Biochemist: The target is the sulfur carrier protein ThiS from Parapedobacter: MEITINQQTVSVNQGISLAAVLSDYGVQEPKGVAVAVNETVVPQKHWHAALLQPNDRLTIIKAAQGG

The starting binder is an antibody Fv: VH: QVQLVQSGAEVKKPGASVKVSCKASGYTFTDSTIHWVRQAPGQGLEWMGYIGPKTDYTNYHQNFKDRVTMTRDTSISTAYMELSRLRSDDTAVYYCAREDLSGKQTYAFDPWGQGTTVTVSS VL: DIVMSQSPSSLSASVGDRVTITCKSSQSLTAVVLNLNFLAWYQQKPGKSPKLLIYWGSTRESGVPDRFSGSGSGTDFTLTISSLQPEDFATYYCQQEWLDDTFGQGTKLEIK

The two are predicted to dock like this:
């Protein structure tokens, strides 16, 4: 199936978890990383349970800490 | 009306197991996770883990992972928490709570079940 | 785990007082680009289950009186009750919602 990561289309396995996509995308350290699926932020506690669907839009953000 | 109704109070001996049920109504059961939180007498809230939303994926807190099993029966909108090898310090009120993942995602728990008192005494 | 520390552990106040409860986390709960805080506040009255007051750090849940307000960002968060009412006698908990959920130890509010 196809999904979008930061506006770039990628091909992934059907039913892949968000955690698996982030690992394949090269997220080595989860601290300071935020991700949204279809404009909705998914907290890290749900990354393994969140299954992606065809045409899902992912935005991966390395959050800067204020202070 | 979204509602979580839990099974009744339990009295157990050390070494036994307890299984608490949590029946949900008023929403699509597989659009939310069910969390389990306990509260010992006079103490604060202790998160134990969750199940769901779309599959039976479970995430257990490290303190419980070797004694807790969370299951559900989606055909009757019911979640279960089983705690084995009970000790006297497992005496607590056990709550189920909903985290809605279908719409506005607050990441918070609303509603909570009424609580199930589990007393472990020798 | 993200450690949540509440202060004070208990306080006594009079009806009409402004009270402030603080909550500190061991790591930031703010997604700065999204201006979103992964922190909630709950009220628990004796013998009752917790009730959601505030989510996203500062947004009141429907039906919560406007005397309750949440503020803060990063690692420091505050619940304020601007004019304490008799029904506000309860224990208050903060909760982080980014990792495996953890709660502060609670703040017991007693009315003088």
């Amino acid at each position: 199936m196809e999904i979008t990561i930061n506006q770039q289309t990628v091909s992934v396995n059907q039913g892949i978890s968000l955690a698996a996509v982030l690992s394949d995308y090269g997220v080595q350290e989860p601290k300071g990383v935020a991700v949204a699926v279809n404009e909705t932020v998914v907290p890290q506690k749900h990354w393994h349970a969140a299954l992606l669907q065809p045409n899902d839009r992912l935005t991966i953000i390395k959050a800067a800490q204020g202070g | 009306q979204v509602q979580l109704v839990q099974s009744g109070a339990e009295v157990k001996k050390p070494g036994a197991s307890v299984k608490v049920s949590c029946k949900a109504s008023g929403y699509t059961f597989t659009d939310s996770t069910i969390h389990w939180v306990r509260q010992a007498p006079g103490q604060g809230l202790e998160w134990m883990g969750y199940i769901g939303p779309k599959t039976d994926y479970t995430n257990y807190h490290q303190n419980f992972k070797d004694r807790v099993t969370m299951t559900r029966d989606t055909s009757i909108s019911t979640a279960y928490m089983e705690l084995s090898r009970l000790r006297s310090d497992d005496t607590a009120v056990y709550y189920c709570a909903r985290e809605d993942l279908s719409g506005k995602q607050t990441y918070a728990f609303d509603p909570w079940g009424q609580g199930t008192t589990v007393t472990v005494s020798s | 785990d993200i450690v949540m520390s509440q202060s004070p552990s208990s306080l006594s106040a009079s009806v009409g007082d402004r009270v402030t409860i603080t909550c500190k986390s061991s790591q930031s709960l703010t997604a700065v680009v999204l201006n979103l805080n992964f922190l909630a506040w709950y009220q628990q009255k004796p013998g009752k289950s917790p009730k959601l007051l505030i989510y996203w750090g500062s947004t009141r849940e429907s039906g919560v009186p406007d005397r309750f307000s949440g503020s803060g960002s990063g690692t420091d968060f505050t619940l304020t009750i601007s004019s304490l009412q008799p029904e506000d006698f309860a224990t208050y908990y903060c909760q982080q919602e980014w990792l495996d959920d953890t709660f502060g130890q609670g703040t017991k509010l007693e009315i003088k």

Where do they meet?

Structural biologist: Structures and outcomes here are computed rather than measured, with each effect resting on how a modelled interface scores. Numbering is sequential along each chain, and binder residues carry VH or VL. The Fv covers the target stretch from Thr40 to Ala49, a loop running into a helix, and reaches Ile61 on a strand.

Biochemist: What happens with VL E97T and VL L99A together?

Structural biologist: In CDR-L3, VL Glu97 grazes target Pro43 and Lys45, while VL Leu99 rests against Gln44. Computed binding goes up sharply, making this mutant the current lead. Both new side chains only brush the target. Shedding charge or bulk may help the loop settle, but neither swap can be credited alone.

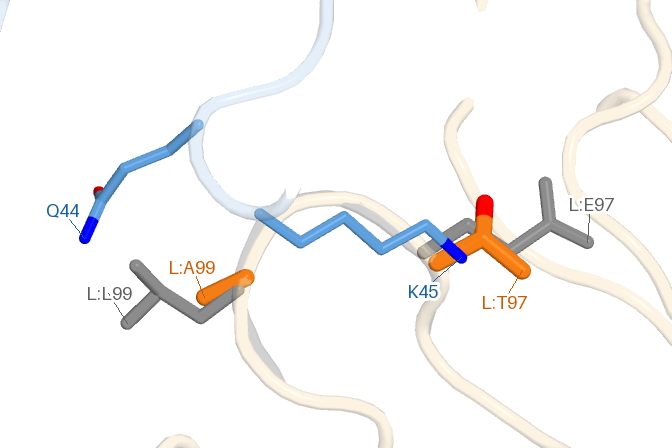
VL L99A and E97T beside target Gln44 and Lys45, with old side chains gray, new ones orange and target residues blue. Throughout, dashed lines are the polar contacts of just the one model drawn; the text counts only contacts that most of the models share.

Biochemist: And VL S28K?

Structural biologist: VL Ser28, in CDR-L1, has no lasting contact with the target. The swap is predicted to be harmless but is not kept. Lysine finds no steady partner either.

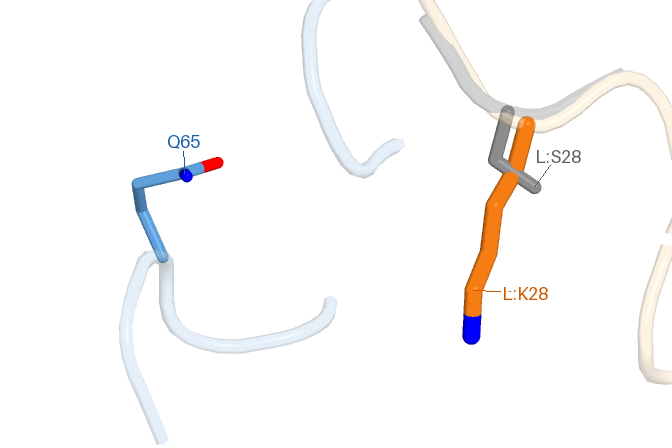
VL S28K with target Gln65.

Biochemist: What about VL W98S?

Structural biologist: VL Trp98, in CDR-L3, lies against target Pro43 and Gln44 and forms backbone-to-backbone hydrogen bonds with Gln44 and Lys45. Computed binding goes down steeply. Serine keeps those bonds but loses the packing, suggesting that the large ring itself matters.

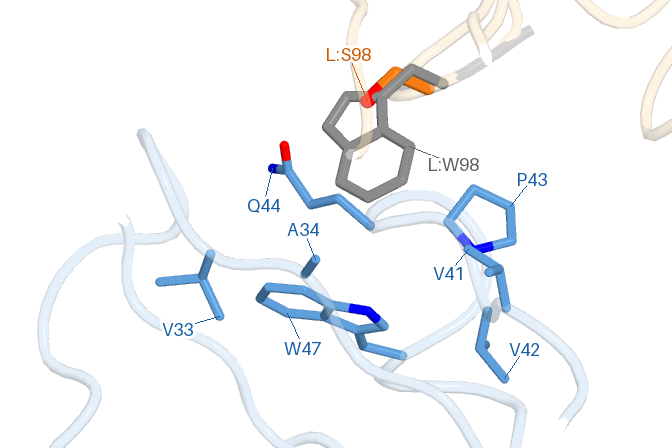
VL W98S near target Pro43, Gln44 and Trp47.

Biochemist: How does VL S28T fare?

Structural biologist: The serine again has no stable target contact, and computed binding is essentially unchanged, so it stays. Threonine likewise fails to engage the target.

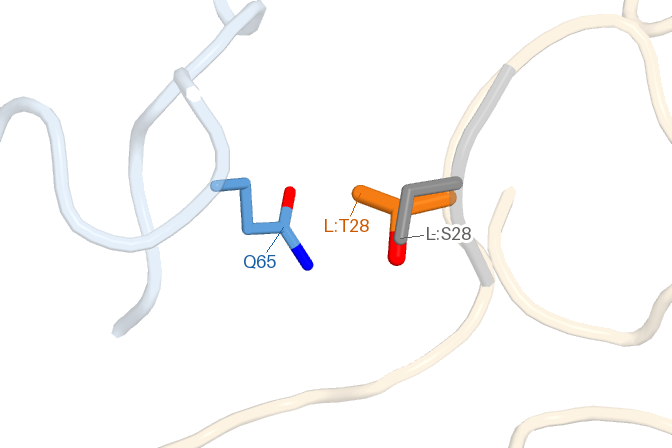
VL S28T with target Gln65.

Biochemist: And VL W98H?

Structural biologist: This replaces the indole lying on target Pro43 and Gln44. The mutant is inferior by the score. Histidine retains both contacts and the backbone bonds, and adds a hydrogen bond to Gln44's backbone. Its smaller ring probably replaces only part of tryptophan's surface.

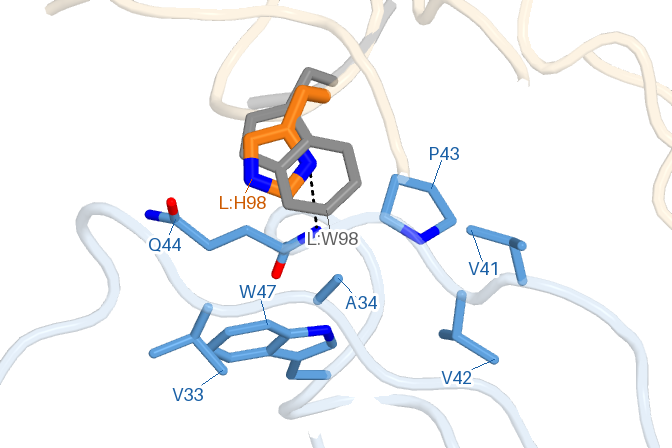
VL W98H near target Pro43, Gln44 and Trp47.

Biochemist: What does VL D101E do?

Structural biologist: VL Asp101, in CDR-L3, presses against target Lys45 and forms a salt bridge with it. The swap is predicted to be harmful. Glutamate keeps both interactions, and VL Trp98 gains contact with target Trp47, so the contacts don't explain the loss.

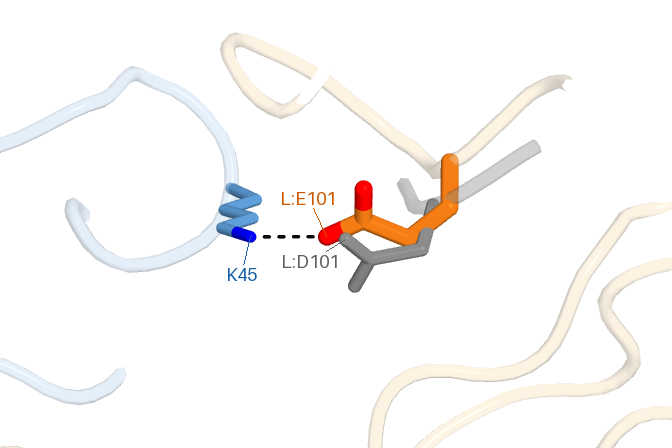
VL D101E beside target Lys45.

Biochemist: What about VH T33Y?

Structural biologist: VH Thr33, in CDR-H1, scarcely reaches target His46. Computed binding goes up, and the swap joins the current lead. Tyrosine sits against His46, probably filling space threonine cannot. Elsewhere, VH Gln105 gains contact with target Thr40 and VL Trp98 with Trp47, while VH Leu101 loses His46 and VL Phe38 loses Pro43.

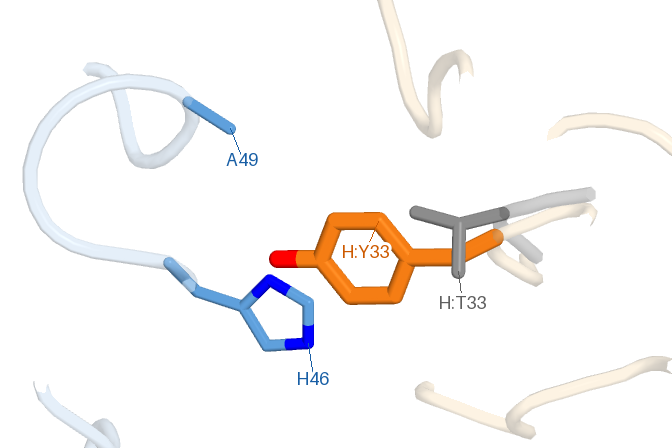
VH T33Y near target His46 and Ala49.

Biochemist: And VH E99Q with VL W98Y?

Structural biologist: VH Glu99, in CDR-H3, forms a salt bridge with target Lys45 and a hydrogen bond with His46. VL Trp98 now covers target Pro43, Gln44 and Trp47. The pair is predicted to be very harmful, and no reliable bound arrangement emerges. Losing the charge, the indole or both could be responsible.

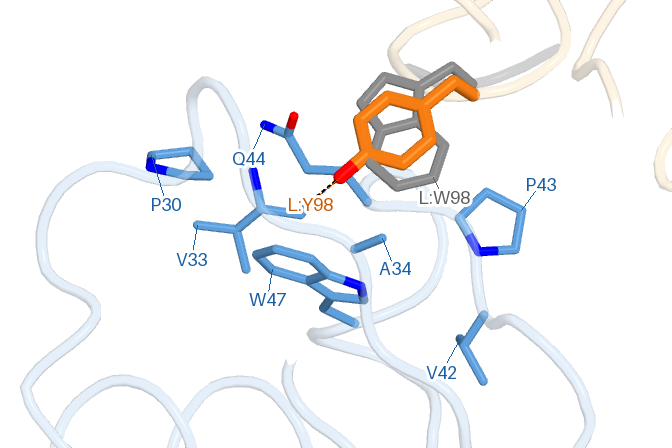
VL W98Y near target Pro43, Gln44 and Trp47.

Biochemist: How about VL L36Y?

Structural biologist: VL Leu36, in CDR-L1, leans on target Val41. The mutant ties by the score, and leucine stays. Tyrosine makes no steady contact, but VL Phe38 regains target Pro43, which may compensate.

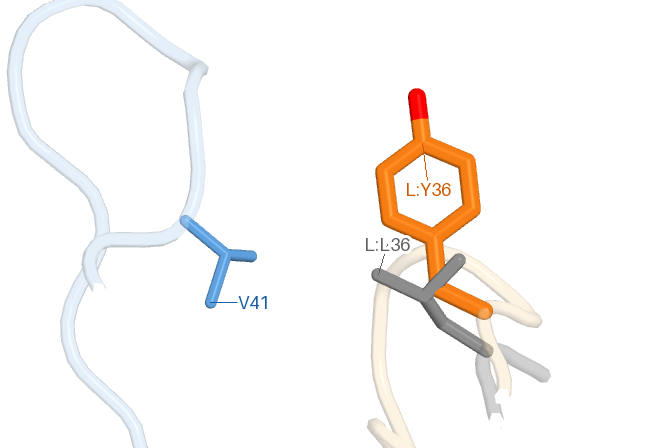
VL L36Y with target Val41.

Biochemist: What comes of VH Y57S plus VH Y107F?

Structural biologist: VH Tyr57, in CDR-H2, covers target His48 and Ala49. VH Tyr107, in CDR-H3, touches target Pro43 and hydrogen-bonds to Lys45 and the Val41 backbone. Computed binding goes down. Serine loses His48 but bonds to Ala49's backbone, while phenylalanine trades the Val41 bond for nonpolar contact. VH Asn59 gains a bond to target Lys45, and VL Trp98 loses one to Gln44. Either the missing ring or the missing hydroxyl might account for the drop.

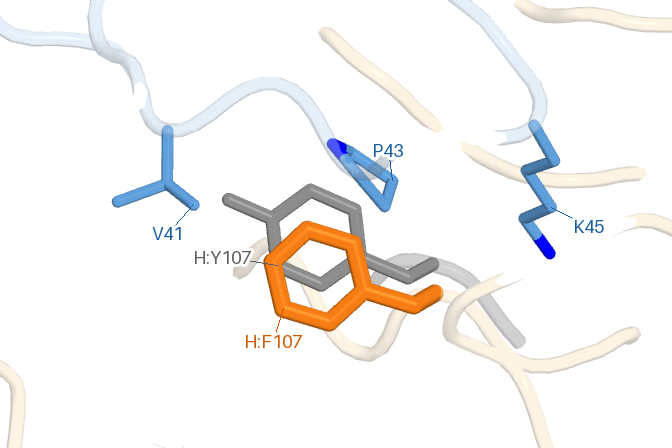
VH Y107F near target Val41, Pro43 and Lys45.

Biochemist: And VH Y50E?

Structural biologist: VH Tyr50, in CDR-H2, hydrogen-bonds to target His46 and the Lys45 backbone, and lies against His46 and Ala49. By the score, this mutant is far inferior. Glutamate only skims Lys45 and His46, apparently lacking the reach and flat surface to do tyrosine's two jobs.

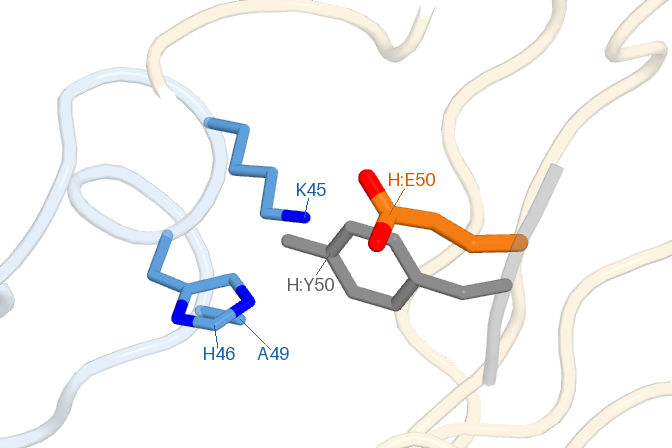
VH Y50E near target Lys45, His46 and Ala49.

Biochemist: What about VL V33A with VL T97V?

Structural biologist: VL Val33, in CDR-L1, contacts target Ile61, while VL Thr97 brushes Pro43 and Lys45. Computed binding holds level, and neither swap is kept. Alanine nearly loses Ile61, and the new valine makes the same faint contacts as threonine. Both seem tolerated, unless their effects cancel.

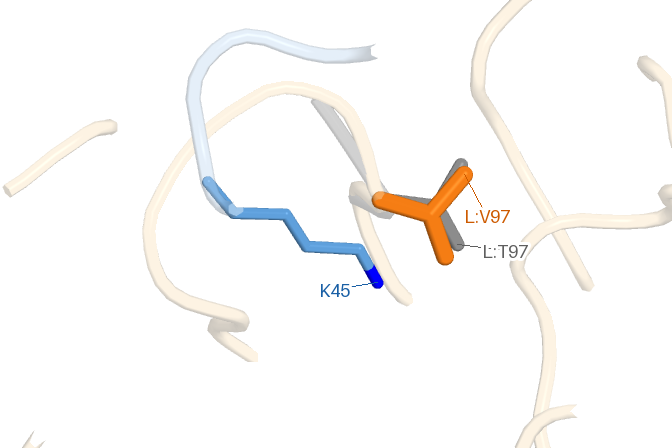
VL T97V beside target Lys45.

Biochemist: And VL L34F?

Structural biologist: VL Leu34, in CDR-L1, rests on target Val41. The swap is predicted to be helpful and enters the current lead. Phenylalanine keeps Val41 and adds target Ala34, Ala36 and Ile61, while VL Phe38 regains Pro43. The broader ring likely covers this hydrophobic patch more fully.

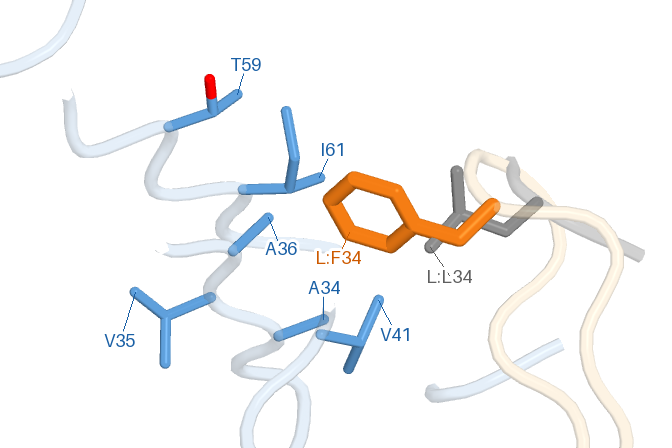
VL L34F near target Ala34, Ala36, Val41 and Ile61.

Biochemist: How does VL V33F compare?

Structural biologist: The valine touches target Ile61. The score shows no real difference, so the current lead stands. Phenylalanine also reaches only Ile61, suggesting that its extra bulk goes unused.

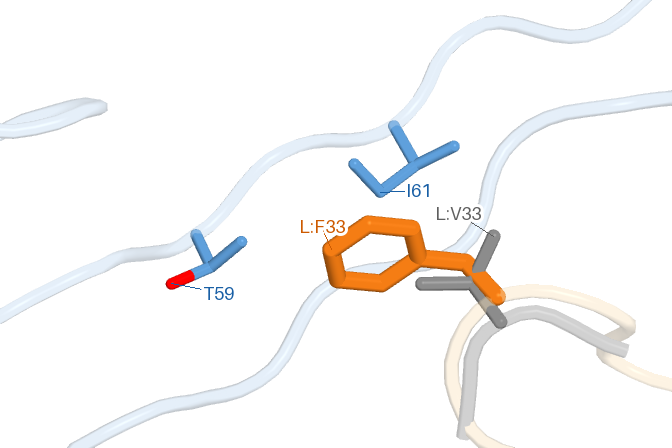
VL V33F near target Thr59 and Ile61.

Biochemist: What does VH F109Q do?

Structural biologist: VH Phe109, in CDR-H3, has only glancing contact with target Lys45. The swap is predicted to be harmless and is left out. Glutamine is just as peripheral, which probably explains it.

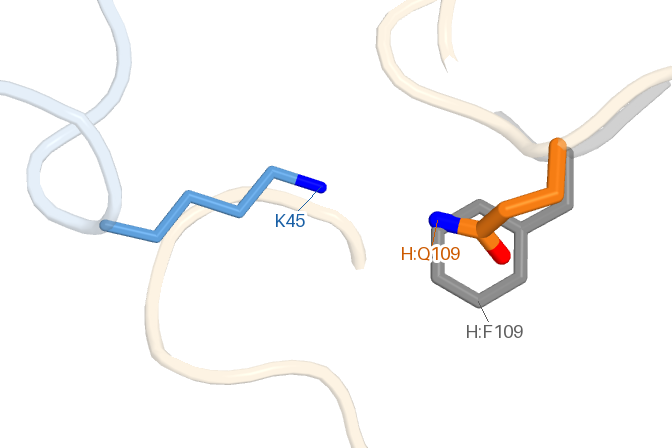
VH F109Q with target Lys45.

Biochemist: And VL S28N together with VL D101W?

Structural biologist: VL Ser28 has no regular partner, whereas VL Asp101 pairs with target Lys45. Computed binding goes down heavily, and the complex cannot be placed with confidence. Since other swaps at VL Ser28 are neutral, replacing the acid with a bulky ring is the likelier cause, though this mutant doesn't isolate it.

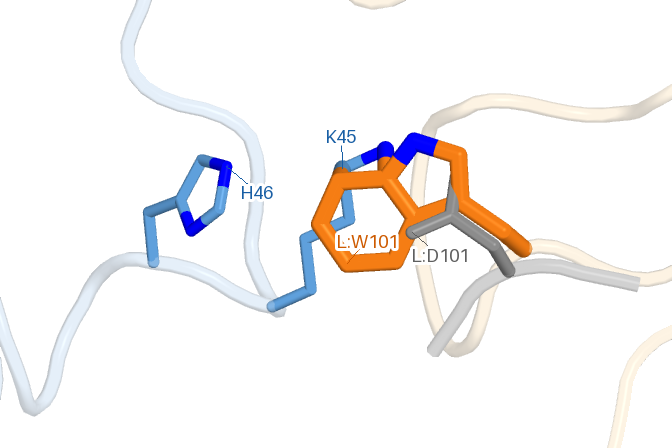
VL D101W near target Lys45 and His46.

Biochemist: What about VL T97I?

Structural biologist: The threonine lightly touches target Pro43 and Lys45. This mutant is inferior by the score. Isoleucine touches them just as lightly, but VH Tyr107 loses its packing against target Val41. Space may be tight here, which would fit valine's apparent tolerance and the gain when glutamate is among the residues replaced.

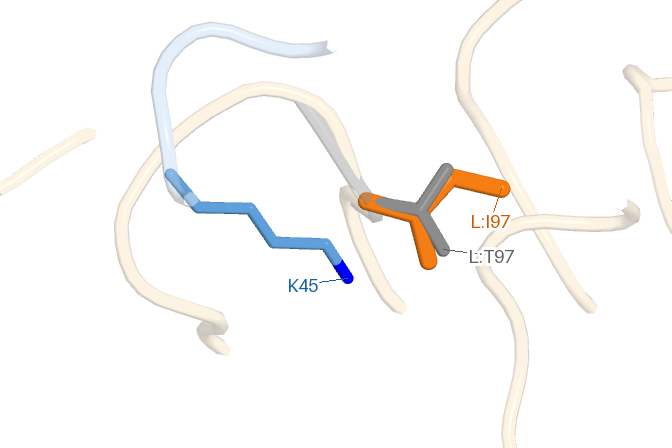
VL T97I beside target Lys45.

Biochemist: And VL V33E?

Structural biologist: This again replaces the valine against target Ile61. Computed binding stays about the same, so the swap is not adopted. Glutamate still touches Ile61, and the position seems indifferent to size and charge.

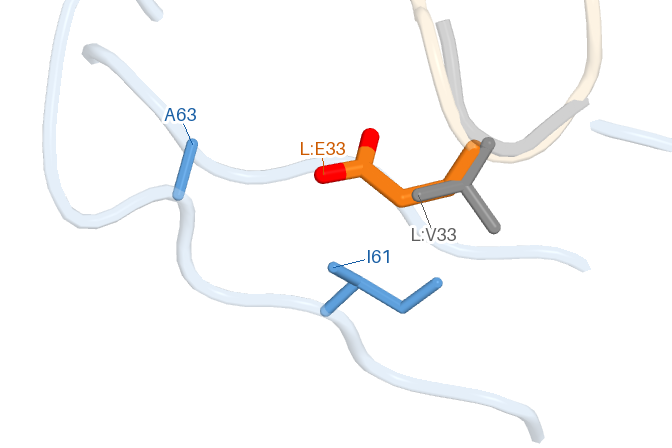
VL V33E near target Ile61 and Ala63.

Biochemist: Which design comes out best overall?

Structural biologist: The one carrying VH T33Y with VL L34F, E97T and L99A. It is far superior to the start by the score, with a confidently predicted interface: VH: QVQLVQSGAEVKKPGASVKVSCKASGYTFTDSYIHWVRQAPGQGLEWMGYIGPKTDYTNYHQNFKDRVTMTRDTSISTAYMELSRLRSDDTAVYYCAREDLSGKQTYAFDPWGQGTTVTVSS VL: DIVMSQSPSSLSASVGDRVTITCKSSQSLTAVVFNLNFLAWYQQKPGKSPKLLIYWGSTRESGVPDRFSGSGSGTDFTLTISSLQPEDFATYYCQQTWADDTFGQGTKLEIK

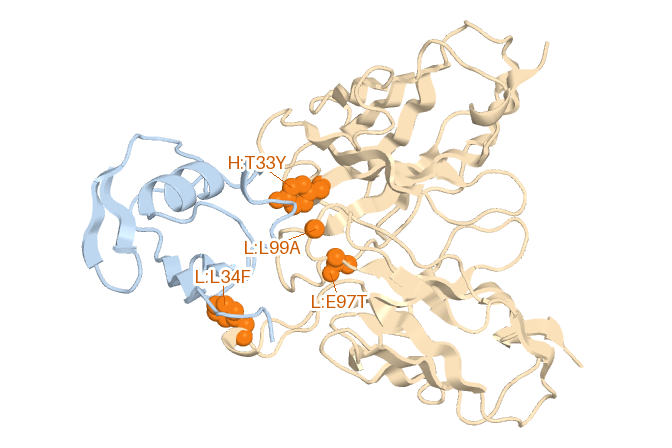
The whole final complex, with the target pale blue, the binder pale orange and side chains that differ from the start as orange spheres.

Biochemist: So what does this target want from a binder?

Structural biologist: The predictions favor acids around target Lys45 and aromatic rings over the surfaces beside it. That means aspartate at VL 101 and probably glutamate at VH 99, tyrosines at VH 33 and VH 50 against target His46, tryptophan at VL 98 over Pro43 and Gln44, and phenylalanine at VL 34 on the patch around Val41. Paired swaps also support keeping VH Tyr57 and VH Tyr107, and using small residues at VL 97 and VL 99.

They disfavor shrinking VL Trp98, putting an acid in place of VH Tyr50, lengthening VL Asp101 or placing isoleucine at VL 97. VL positions 28, 33 and 36 and VH 109 accept the swaps tried, with no predicted gain.